Mutating a nanobody against a Pontibacter DUF4430 protein

The target is a DUF4430 domain-containing protein from Pontibacter, and the sequence used here may represent just one domain of it. The site consists mostly of β-strands, with a few adjoining loops, and mixes small polar side chains with aromatic, aliphatic and charged ones.

Target sequence: MNKSKSIILALTLAVTALFSFKQYEQAASKETMTVIVSNRGGNMLVNISIAGDSSSFIQKRVKAENEHDYSGALQIIKAHQDKGWQIKNSSYTTSIEPDSDQDYYLYFLLEK

The binder is a 122-residue nanobody, starting from this sequence: QVQLVESGGGSVQAGGSLRLSCAASGSVSSIVEMGWYRQAPGKQRELVAAIFSNGSTDYADFVKGRFTISRDNAKNTVYLQMNSLKPEDTAVYYCKALSVNPRAGPEMRLYWGQGTQVTVSS

Folding the sequences together gives this model.
């Protein structure tokens, strides 16, 4: 292997290592957002928080036709997706008590 | 697991004030919302006030500014300051916590306290 080929190989390995470090650093610094939709009998409250930034809170109330109509809440999430946020995980739970208001919760984890 | 303990209930004359406390223990770092619900005899349990970990609040319409929810993050405790109490506020008041573990799929869970009685005499 001549000196020119050794130098090219070394530069290629260095560039590859720098690129891998950049990807690791970027992944470790990704912004995350949590969205919690609180559905109280069709009265929906959308709470949005960016992790590590208590000043970034957004709360929006949406009108729904019934307790199963999430279209307004989903439009809010869509608006964030249009700004580059990606949904990574979601969850759903409900607290159904025979003698209580039924609460439904959606959780979304977004990253950008 | 999260455990919730309410305190501060009791009897008071109409127009009076009470302050309820709900102390959370256990896996408290996963709590994203705490709130107060109430249930009068023969009625459904209903929201009174909720506070999210970021400090935002949600109040039922019947509160009309008479109650204030607040949180002491250092103590993992939420408070409900109830002013201008009316006989119709008589109920058992329950603390609720919503927890989320984002690394477990994510996993959401609801926890309830044992309840504390509030009685408002006319």
């Amino acid at each position: 292997m001549n000196k020119s080929k050794s130098i090219i190989l070394a530069l290629t390995l260095a560039v590859t290592a720098l690129f891998s470090f950049k990807q690791y650093e970027q992944a470790a610094s990704k912004e995350t957002m949590t969205v919690i939709v609180s559905n109280r009998g069709g009265n929906m409250l959308v709470n949005i928080s960016i992790a590590g930034d208590s000043s970034s809170f957004i709360q929006k109330r949406v009108k729904a036709e019934n307790e199963h109509d999430y279209s307004g809440a989903l439009q809010i999430i869509k608006a964030h997706q249009d700004k580059g946020w990606q949904i990574k995980n979601s969850s759903y739970t409900t607290s159904i008590e025979p003698d209580s208001d039924q609460d439904y919760y959606l959780y979304f984890l977004l990253e950008k | 697991q999260v455990q919730l303990v309410e305190s501060g209930g009791g009897s008071v004359q109409a127009g009076g004030s009470l302050r309820l406390s709900c102390a959370a223990s256990g896996s408290v770092s996963s709590i994203v919302e705490m709130g107060w619900y109430r249930q009068a005899p023969g009625k459904q349990r209903e929201l009174v006030a909720a506070i999210f970990s970021n400090g935002s609040t949600d109040y039922a319409d019947f509160v009309k500014g008479r109650f204030t929810i607040s949180r002491d993050n250092a103590k993992n405790t939420v408070y409900l300051q109830m002013n201008s109490l009316k006989p119709e506020d008589t109920a058992v008041y329950y603390c609720k916590a919503l927890s989320v573990n984002p690394r477990a799929g994510p996993e959401m869970r609801l926890y309830w306290g044992q309840g504390t009685q509030v009685t408002v005499s006319s």

Numbering runs sequentially along each chain, without an antibody numbering scheme. In the starting model, CDR2 lies against the target's Leu45, Asn47 and Phe57, while CDR3 covers its Asn89–Ser95 stretch, Tyr105 and Tyr107. All structures and binding outcomes here are computed, and none has been tested experimentally. Mutations are always in the binder, and each candidate is made from and compared with the incumbent, the best design so far.

1. With Phe52→Tyr in CDR2, predicted affinity falls. The phenylalanine rests against the target's Leu45 and Asn47. Tyrosine adds only a hydroxyl, but the candidate cannot be placed with confidence, so no contacts explain the loss. The starting design remains the incumbent.

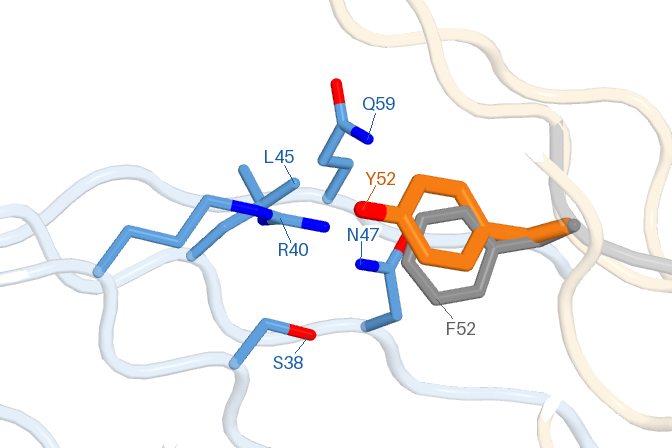
Phe52→Tyr, laid onto the earlier design's pose, with the old side chain gray, the new one orange, and target residues including Leu45 and Asn47 blue. Dashes in these pictures mark polar contacts in a single prediction; the text follows the consensus of the predictions, so the two can differ.

2. Val32→Pro in CDR1 leaves predicted binding essentially unchanged. Both residues touch the target's Ile36, suggesting that either small nonpolar side chain will serve. The binder's Glu33 gains hydrogen bonds to the target's Ser38 and Tyr105, with no net benefit, and valine stays.

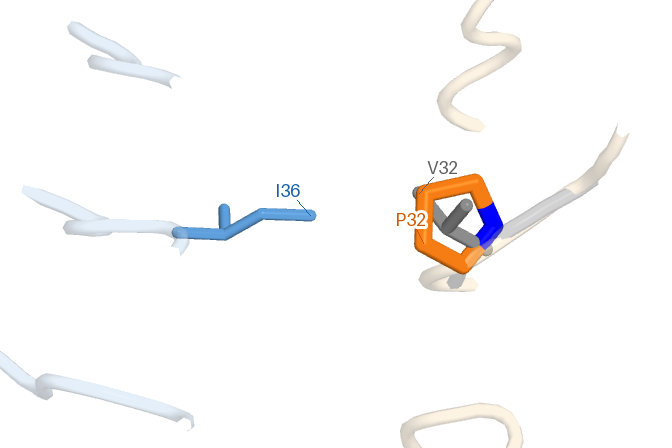
Val32→Pro beside the target's Ile36.

3. Combining Asn54→Phe, Lys96→Arg and Leu98→Phe gives weaker predicted binding. In the incumbent, Asn54 hydrogen-bonds to the target's Ser49, and Lys96 and Leu98 both meet its Tyr105. Arginine would preserve an awkward positive charge near the target's Arg40, but without a reliable pose the cause is unresolved.

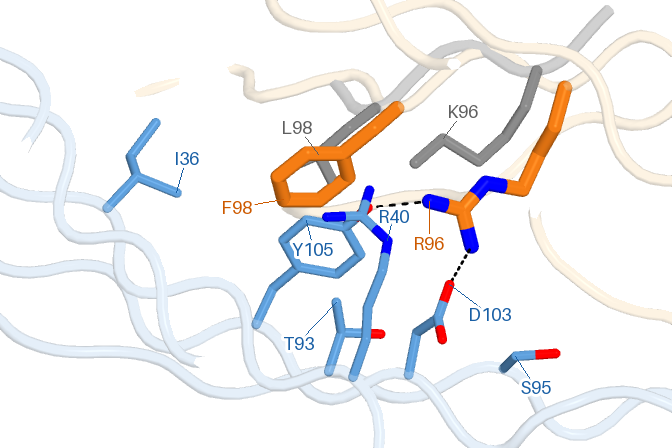
Lys96→Arg and Leu98→Phe, with target residues including Arg40 and Tyr105.

4. Phe52→Tyr, Asn54→Trp and Ser56→Gly together raise predicted affinity. Tyr52 trades the target's Leu45 for Ile36 and hydrogen-bonds to its Asn47, a bond previously supplied by the binder's Ser56. Trp54 gives up asparagine's hydrogen bond but spreads across the target's Thr34, Ile36, Asn47, Ser49 and Phe57, while Gly56 makes little contact. Since Tyr52 alone was unfavorable, its neighbors evidently matter, perhaps by making room and extending the packing. This becomes the incumbent.

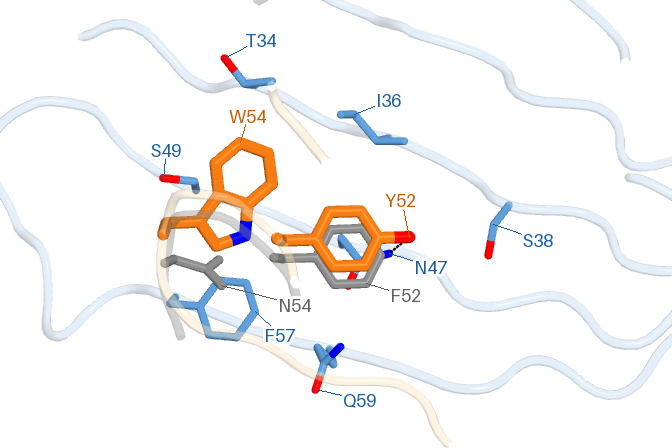
Asn54→Trp and Phe52→Tyr, with target residues including Ile36, Asn47, Ser49 and Phe57.

5. Predicted affinity falls sharply with Ala50→Ile and Gly55→Ala. The original residues only graze the target, at Arg40 and Phe57 respectively. Extra bulk might crowd the interface or strain the CDR2 turn, but the pose is too uncertain to tell. Neither mutation is kept.

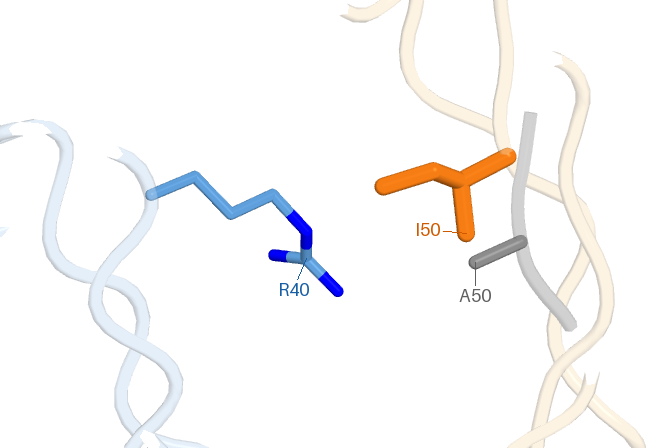
Ala50→Ile near the target's Arg40.

6. Pro106→Gly in CDR3 makes predicted binding stronger. Proline's packing against the target's Asn89, Ser90, Ser91 and Tyr107 disappears, while the backbone hydrogen bond to Ser91 survives. The binder's Met108 shifts from the target's Ser91 to its Leu106, and framework Tyr37 gains a hydrogen bond to the target's Arg40. A more flexible loop may settle better along the strand. Gly106 is carried forward.

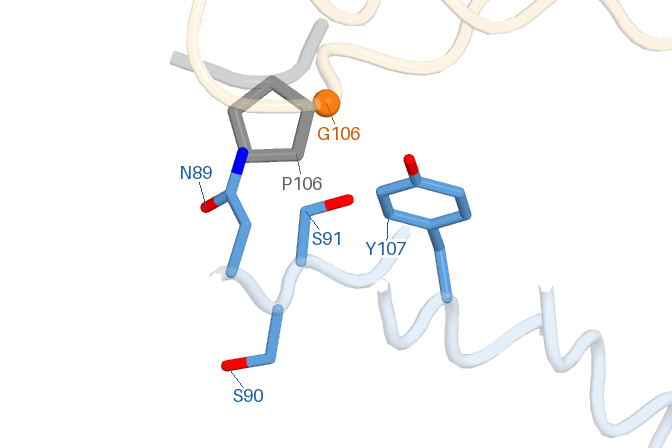
Pro106→Gly with the target's Asn89, Ser90, Ser91 and Tyr107.

7. For Tyr52→Leu with Gly106→Pro, predicted affinity falls. Leucine still touches the target's Asn47 but cannot hydrogen-bond to it, and no longer reaches Ile36. Proline recovers its old packing, and the binder's Met108 moves back. Either mutation could be responsible, and the incumbent stands.

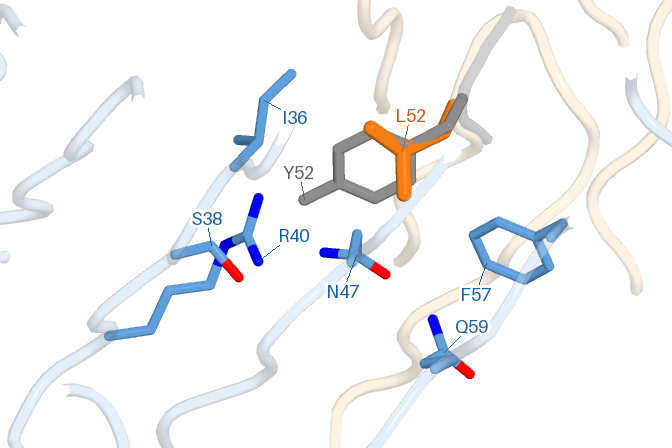
Tyr52→Leu, with target residues including Ile36 and Asn47.

8. Gly105→Pro and Met108→Phe make predicted binding much weaker. Phenylalanine keeps methionine's contacts with the target's Tyr92, Thr93 and Tyr105–Tyr107, and adds Ser91. However, the backbone hydrogen bonds from binder positions 105 and 106 to the target's Asn89 and Ser91 both vanish. Proline's restricted backbone or the rigid phenyl ring may push the loop out of alignment. Both are dropped.

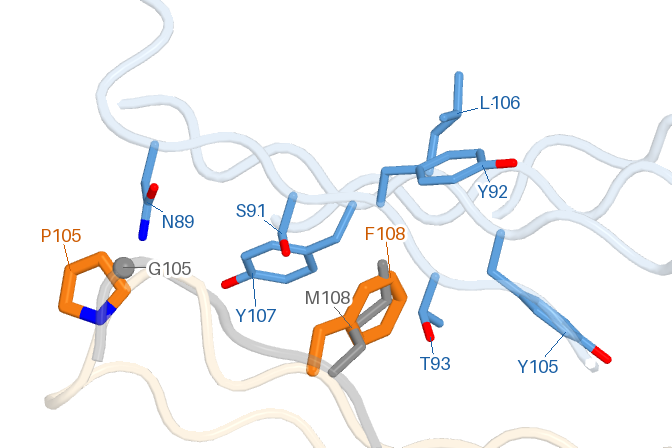
Met108→Phe and Gly105→Pro, with target residues including Asn89, Ser91, Thr93 and Tyr107.

9. Tyr52→Leu, Trp54→Asp and Gly56→Ser bring a steep fall in predicted affinity. No dependable pose emerges. The candidate removes both rings that cover the target's Ile36 and Asn47 and introduces a charge where tryptophan met Phe57, which plausibly explains why it is discarded.

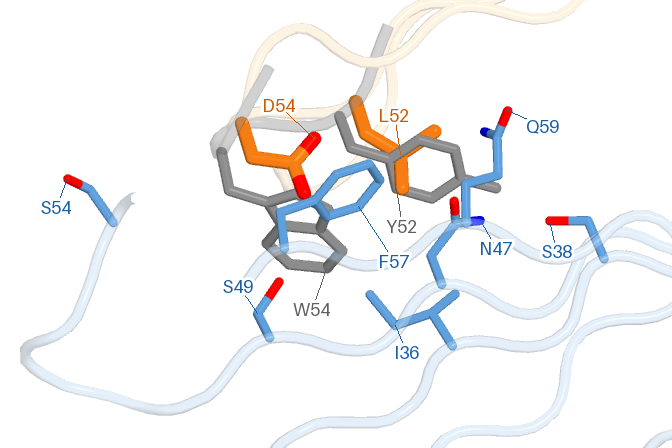
Trp54→Asp and Tyr52→Leu, with target residues including Ile36, Asn47 and Phe57.

10. Predicted affinity rises with Glu33→Gln and Leu110→His. Glutamine forfeits the salt bridge to the target's Arg40 but keeps the hydrogen bond and packing with its Tyr105. Histidine retains leucine's contacts with the target's Ser95 and Tyr105 and adds hydrogen bonds to Thr93 and the Thr94 backbone, as a polar ring can on a hydroxyl-rich strand. The binder's Lys96 also loses its close approach to the target's Arg40, and its Pro102 gains a backbone hydrogen bond to the target's Asn89. Credit cannot be divided, and both mutations enter the new incumbent.

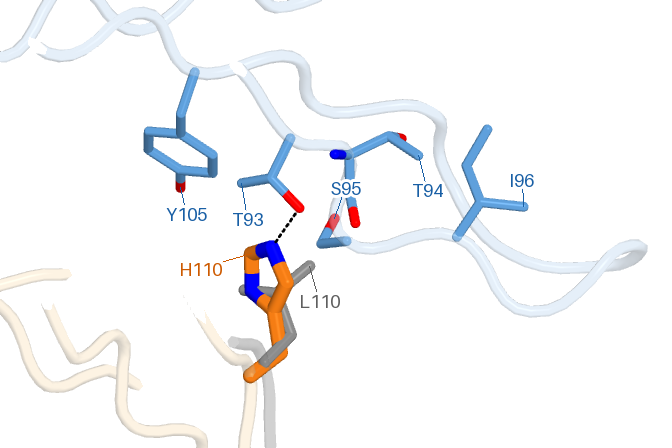
Leu110→His, with target residues including Thr93, Thr94, Ser95 and Tyr105.

11. With Gly56→Ser, Gly106→Pro and His110→Pro, predicted binding is far weaker. Proline cannot reproduce histidine's side-chain hydrogen bonding at the target's Thr93 and Thr94, and two prolines would stiffen CDR3. These remain guesses, because the candidate has no trustworthy pose. The incumbent is retained.

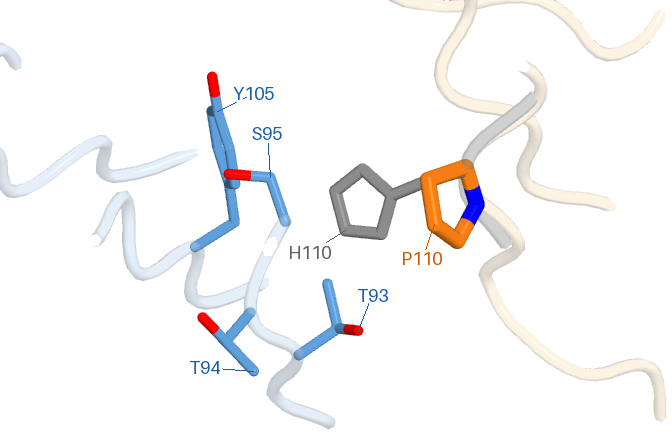
His110→Pro, laid onto the earlier design's pose, with the target's Thr93, Thr94, Ser95 and Tyr105.

12. Gln33→Glu plus His110→Pro lowers predicted affinity. The salt bridge to the target's Arg40 returns, but so does the binder's Lys96, close to that like charge. Pro110 touches only the target's Ser95, losing histidine's hydrogen bonds and most of its packing. The restored bridge apparently cannot compensate, so Gln33 and His110 stay.

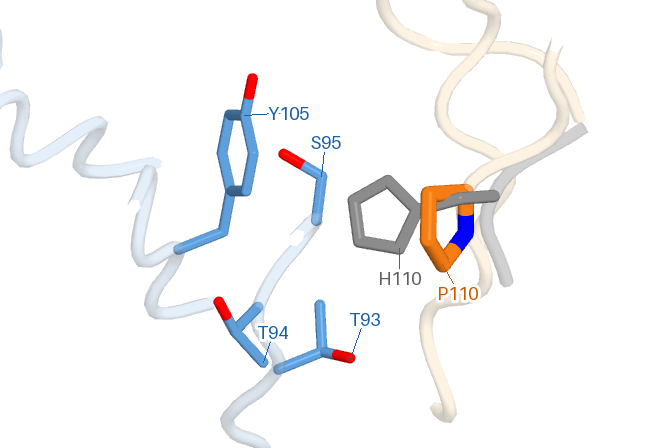
His110→Pro beside the target's Thr93, Thr94, Ser95 and Tyr105.

13. A large drop in predicted affinity follows Trp54→Gly and Leu98→Ile. Isoleucine meets the target's Tyr105 just as leucine did. Glycine, however, abandons tryptophan's coverage of the target's Thr34, Asn47 and Ser49 and merely brushes its Ser54 and Phe57. The missing indole is the likelier cause, though it is not tested alone. Neither mutation is adopted.

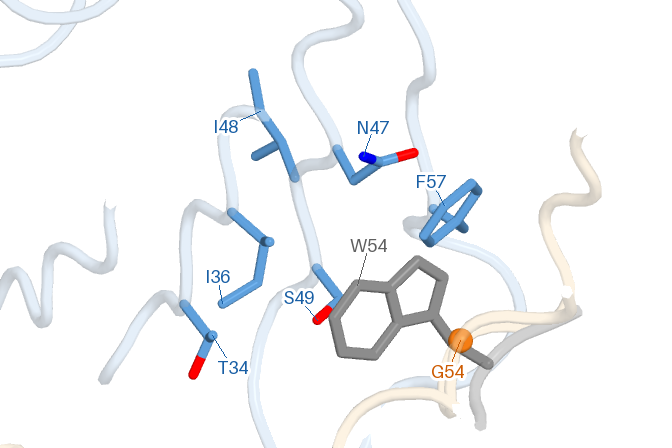
Trp54→Gly, with target residues including Thr34, Asn47, Ser49 and Phe57.

14. Tyr52→Met, Gly56→Ser and Gly105→Tyr leave predicted binding much weaker. Methionine lacks the hydroxyl available for bonding to the target's Asn47, and both glycines, which only skim the target, acquire side chains. With the placement uncertain, these effects cannot be separated. The incumbent holds.

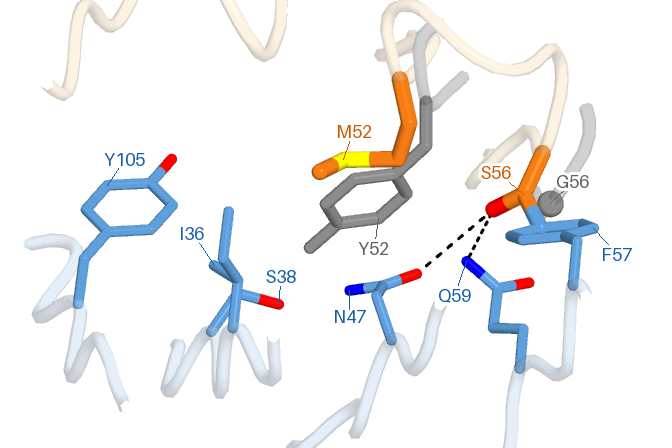
Tyr52→Met and Gly56→Ser, with target residues including Ile36, Asn47, Phe57 and Gln59.

15. On introducing Gly56→Tyr, Lys96→Phe and His110→Ile, predicted affinity falls steeply. Isoleucine offers no side-chain hydrogen bonds to the target's Thr93 or Thr94, and the new rings replace residues that hardly contact the target. Again no credible pose is available to test these explanations, and the candidate is set aside.

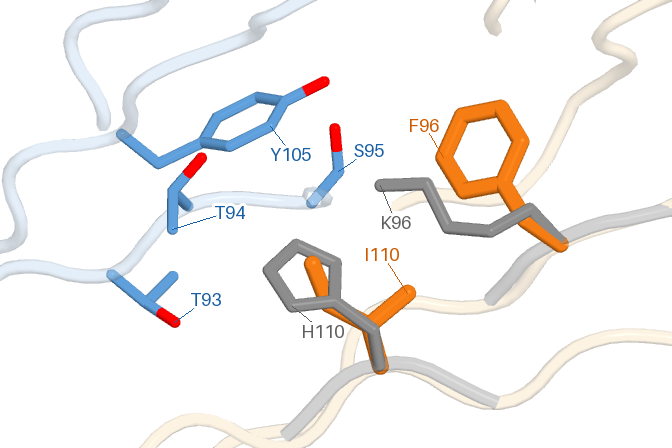
His110→Ile and Lys96→Phe, laid onto the earlier design's pose, with the target's Thr93, Thr94, Ser95 and Tyr105.

16. Gly56→Leu alone makes predicted binding far weaker. Where glycine only grazes the target's Phe57 and Gln59, leucine presses against both and against Ile58. The added contacts do not explain the loss. The turn may need glycine's backbone freedom, or a bulky side chain may hinder CDR2's seating. Gly56 remains.

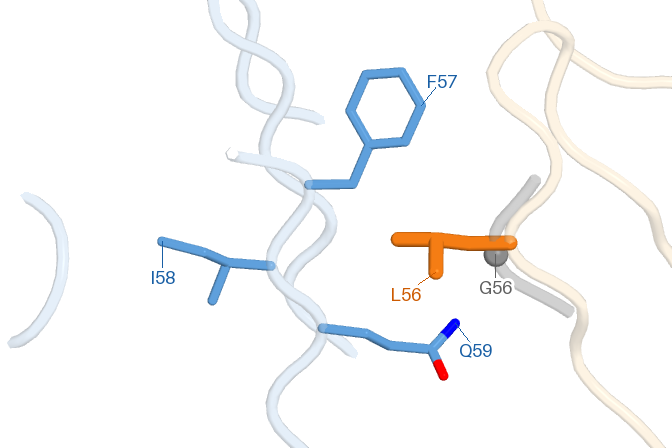
Gly56→Leu against the target's Phe57, Ile58 and Gln59.

17. Predicted affinity falls with Gly106→Pro on its own. Proline again packs against the target's Asn89–Ser91 and Tyr107 and keeps the backbone hydrogen bond, but the binder's Met108 loses the target's Tyr105. This mirrors candidate 6 and suggests that loop freedom is worth more here than local packing. Glycine is kept.

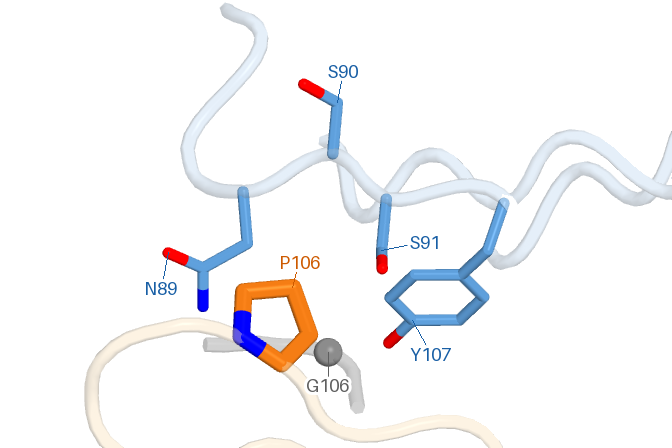
Gly106→Pro with the target's Asn89, Ser90, Ser91 and Tyr107.

18. Tyr52→Trp with Tyr59→Lys gives weaker predicted binding. Trp52 keeps the hydrogen bond to the target's Asn47 and reaches its Phe57 and Tyr105, while Lys59 makes no consistent contact in place of tyrosine's slight one with Arg40. Meanwhile the binder's Trp54 loses the target's Asn47, and its Asp58 loses the salt bridge to the target's Arg61. The larger ring may displace its neighbors, although lysine's charge could also contribute. The incumbent survives.

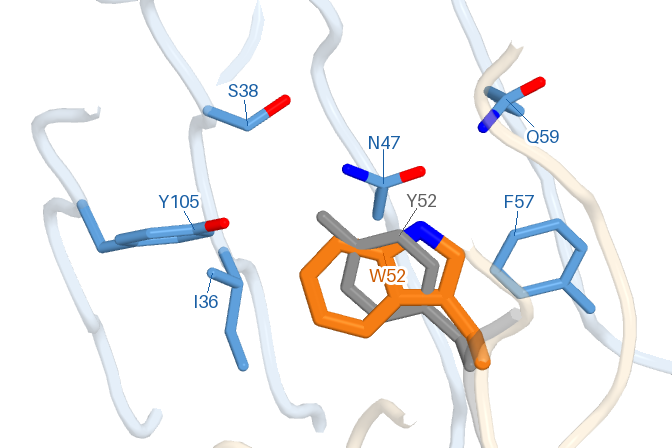
Tyr52→Trp, with target residues including Ile36, Asn47, Phe57 and Tyr105.

The best design overall is candidate 10, carrying Glu33→Gln, Phe52→Tyr, Asn54→Trp, Ser56→Gly, Pro106→Gly and Leu110→His. Its predicted binding is far stronger than the starting design's, though confidence in the modelled interface is only moderate.

Final sequence: QVQLVESGGGSVQAGGSLRLSCAASGSVSSIVQMGWYRQAPGKQRELVAAIYSWGGTDYADFVKGRFTISRDNAKNTVYLQMNSLKPEDTAVYYCKALSVNPRAGGEMRHYWGQGTQVTVSS

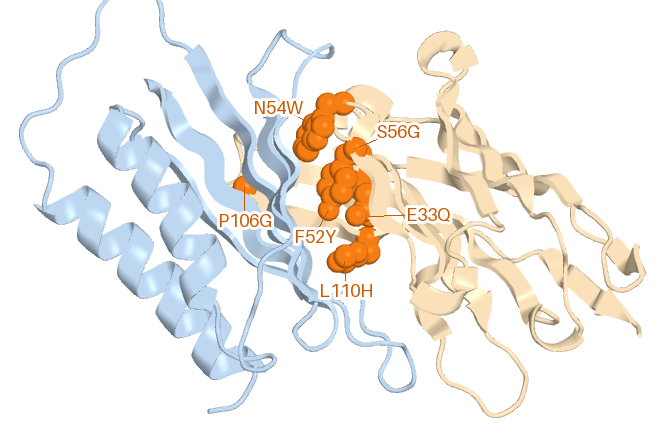
The whole final complex, with the target pale blue, the binder pale orange, and side chains that differ from the start as orange spheres.

What the predictions favor against this target is close coverage of its strands by CDR2 and CDR3. In CDR2, that means Tyr52 hydrogen-bonding to the target's Asn47, a broad Trp54 spanning its Thr34, Ser49 and Phe57, and no side chain at position 56, best treated as a set. In CDR3, it means a flexible Gly106 whose backbone bonds to the target's Ser91, and a polar His110 at its Thr93 and Thr94. The latter comes paired with neutral Gln33 in CDR1, against the target's Tyr105.

Unchanged binder residues carry the rest, although their individual worth is untested. Nonpolar Leu98, Val100 and Met108 cover the target's Tyr105 and Tyr107, acidic Asp58 pairs with its Arg40 and Arg61, and framework Tyr37, Gln44 and Arg45 meet its Asp99–Asp103 loop.

The predictions argue against bulk at binder position 56 and proline at 106 and, less directly, against proline at 105 or 110 and loss of the rings at 52 and 54. Added contacts alone are a poor guide, since the favored design pairs its large side chains with glycines that appear to let the loops fit.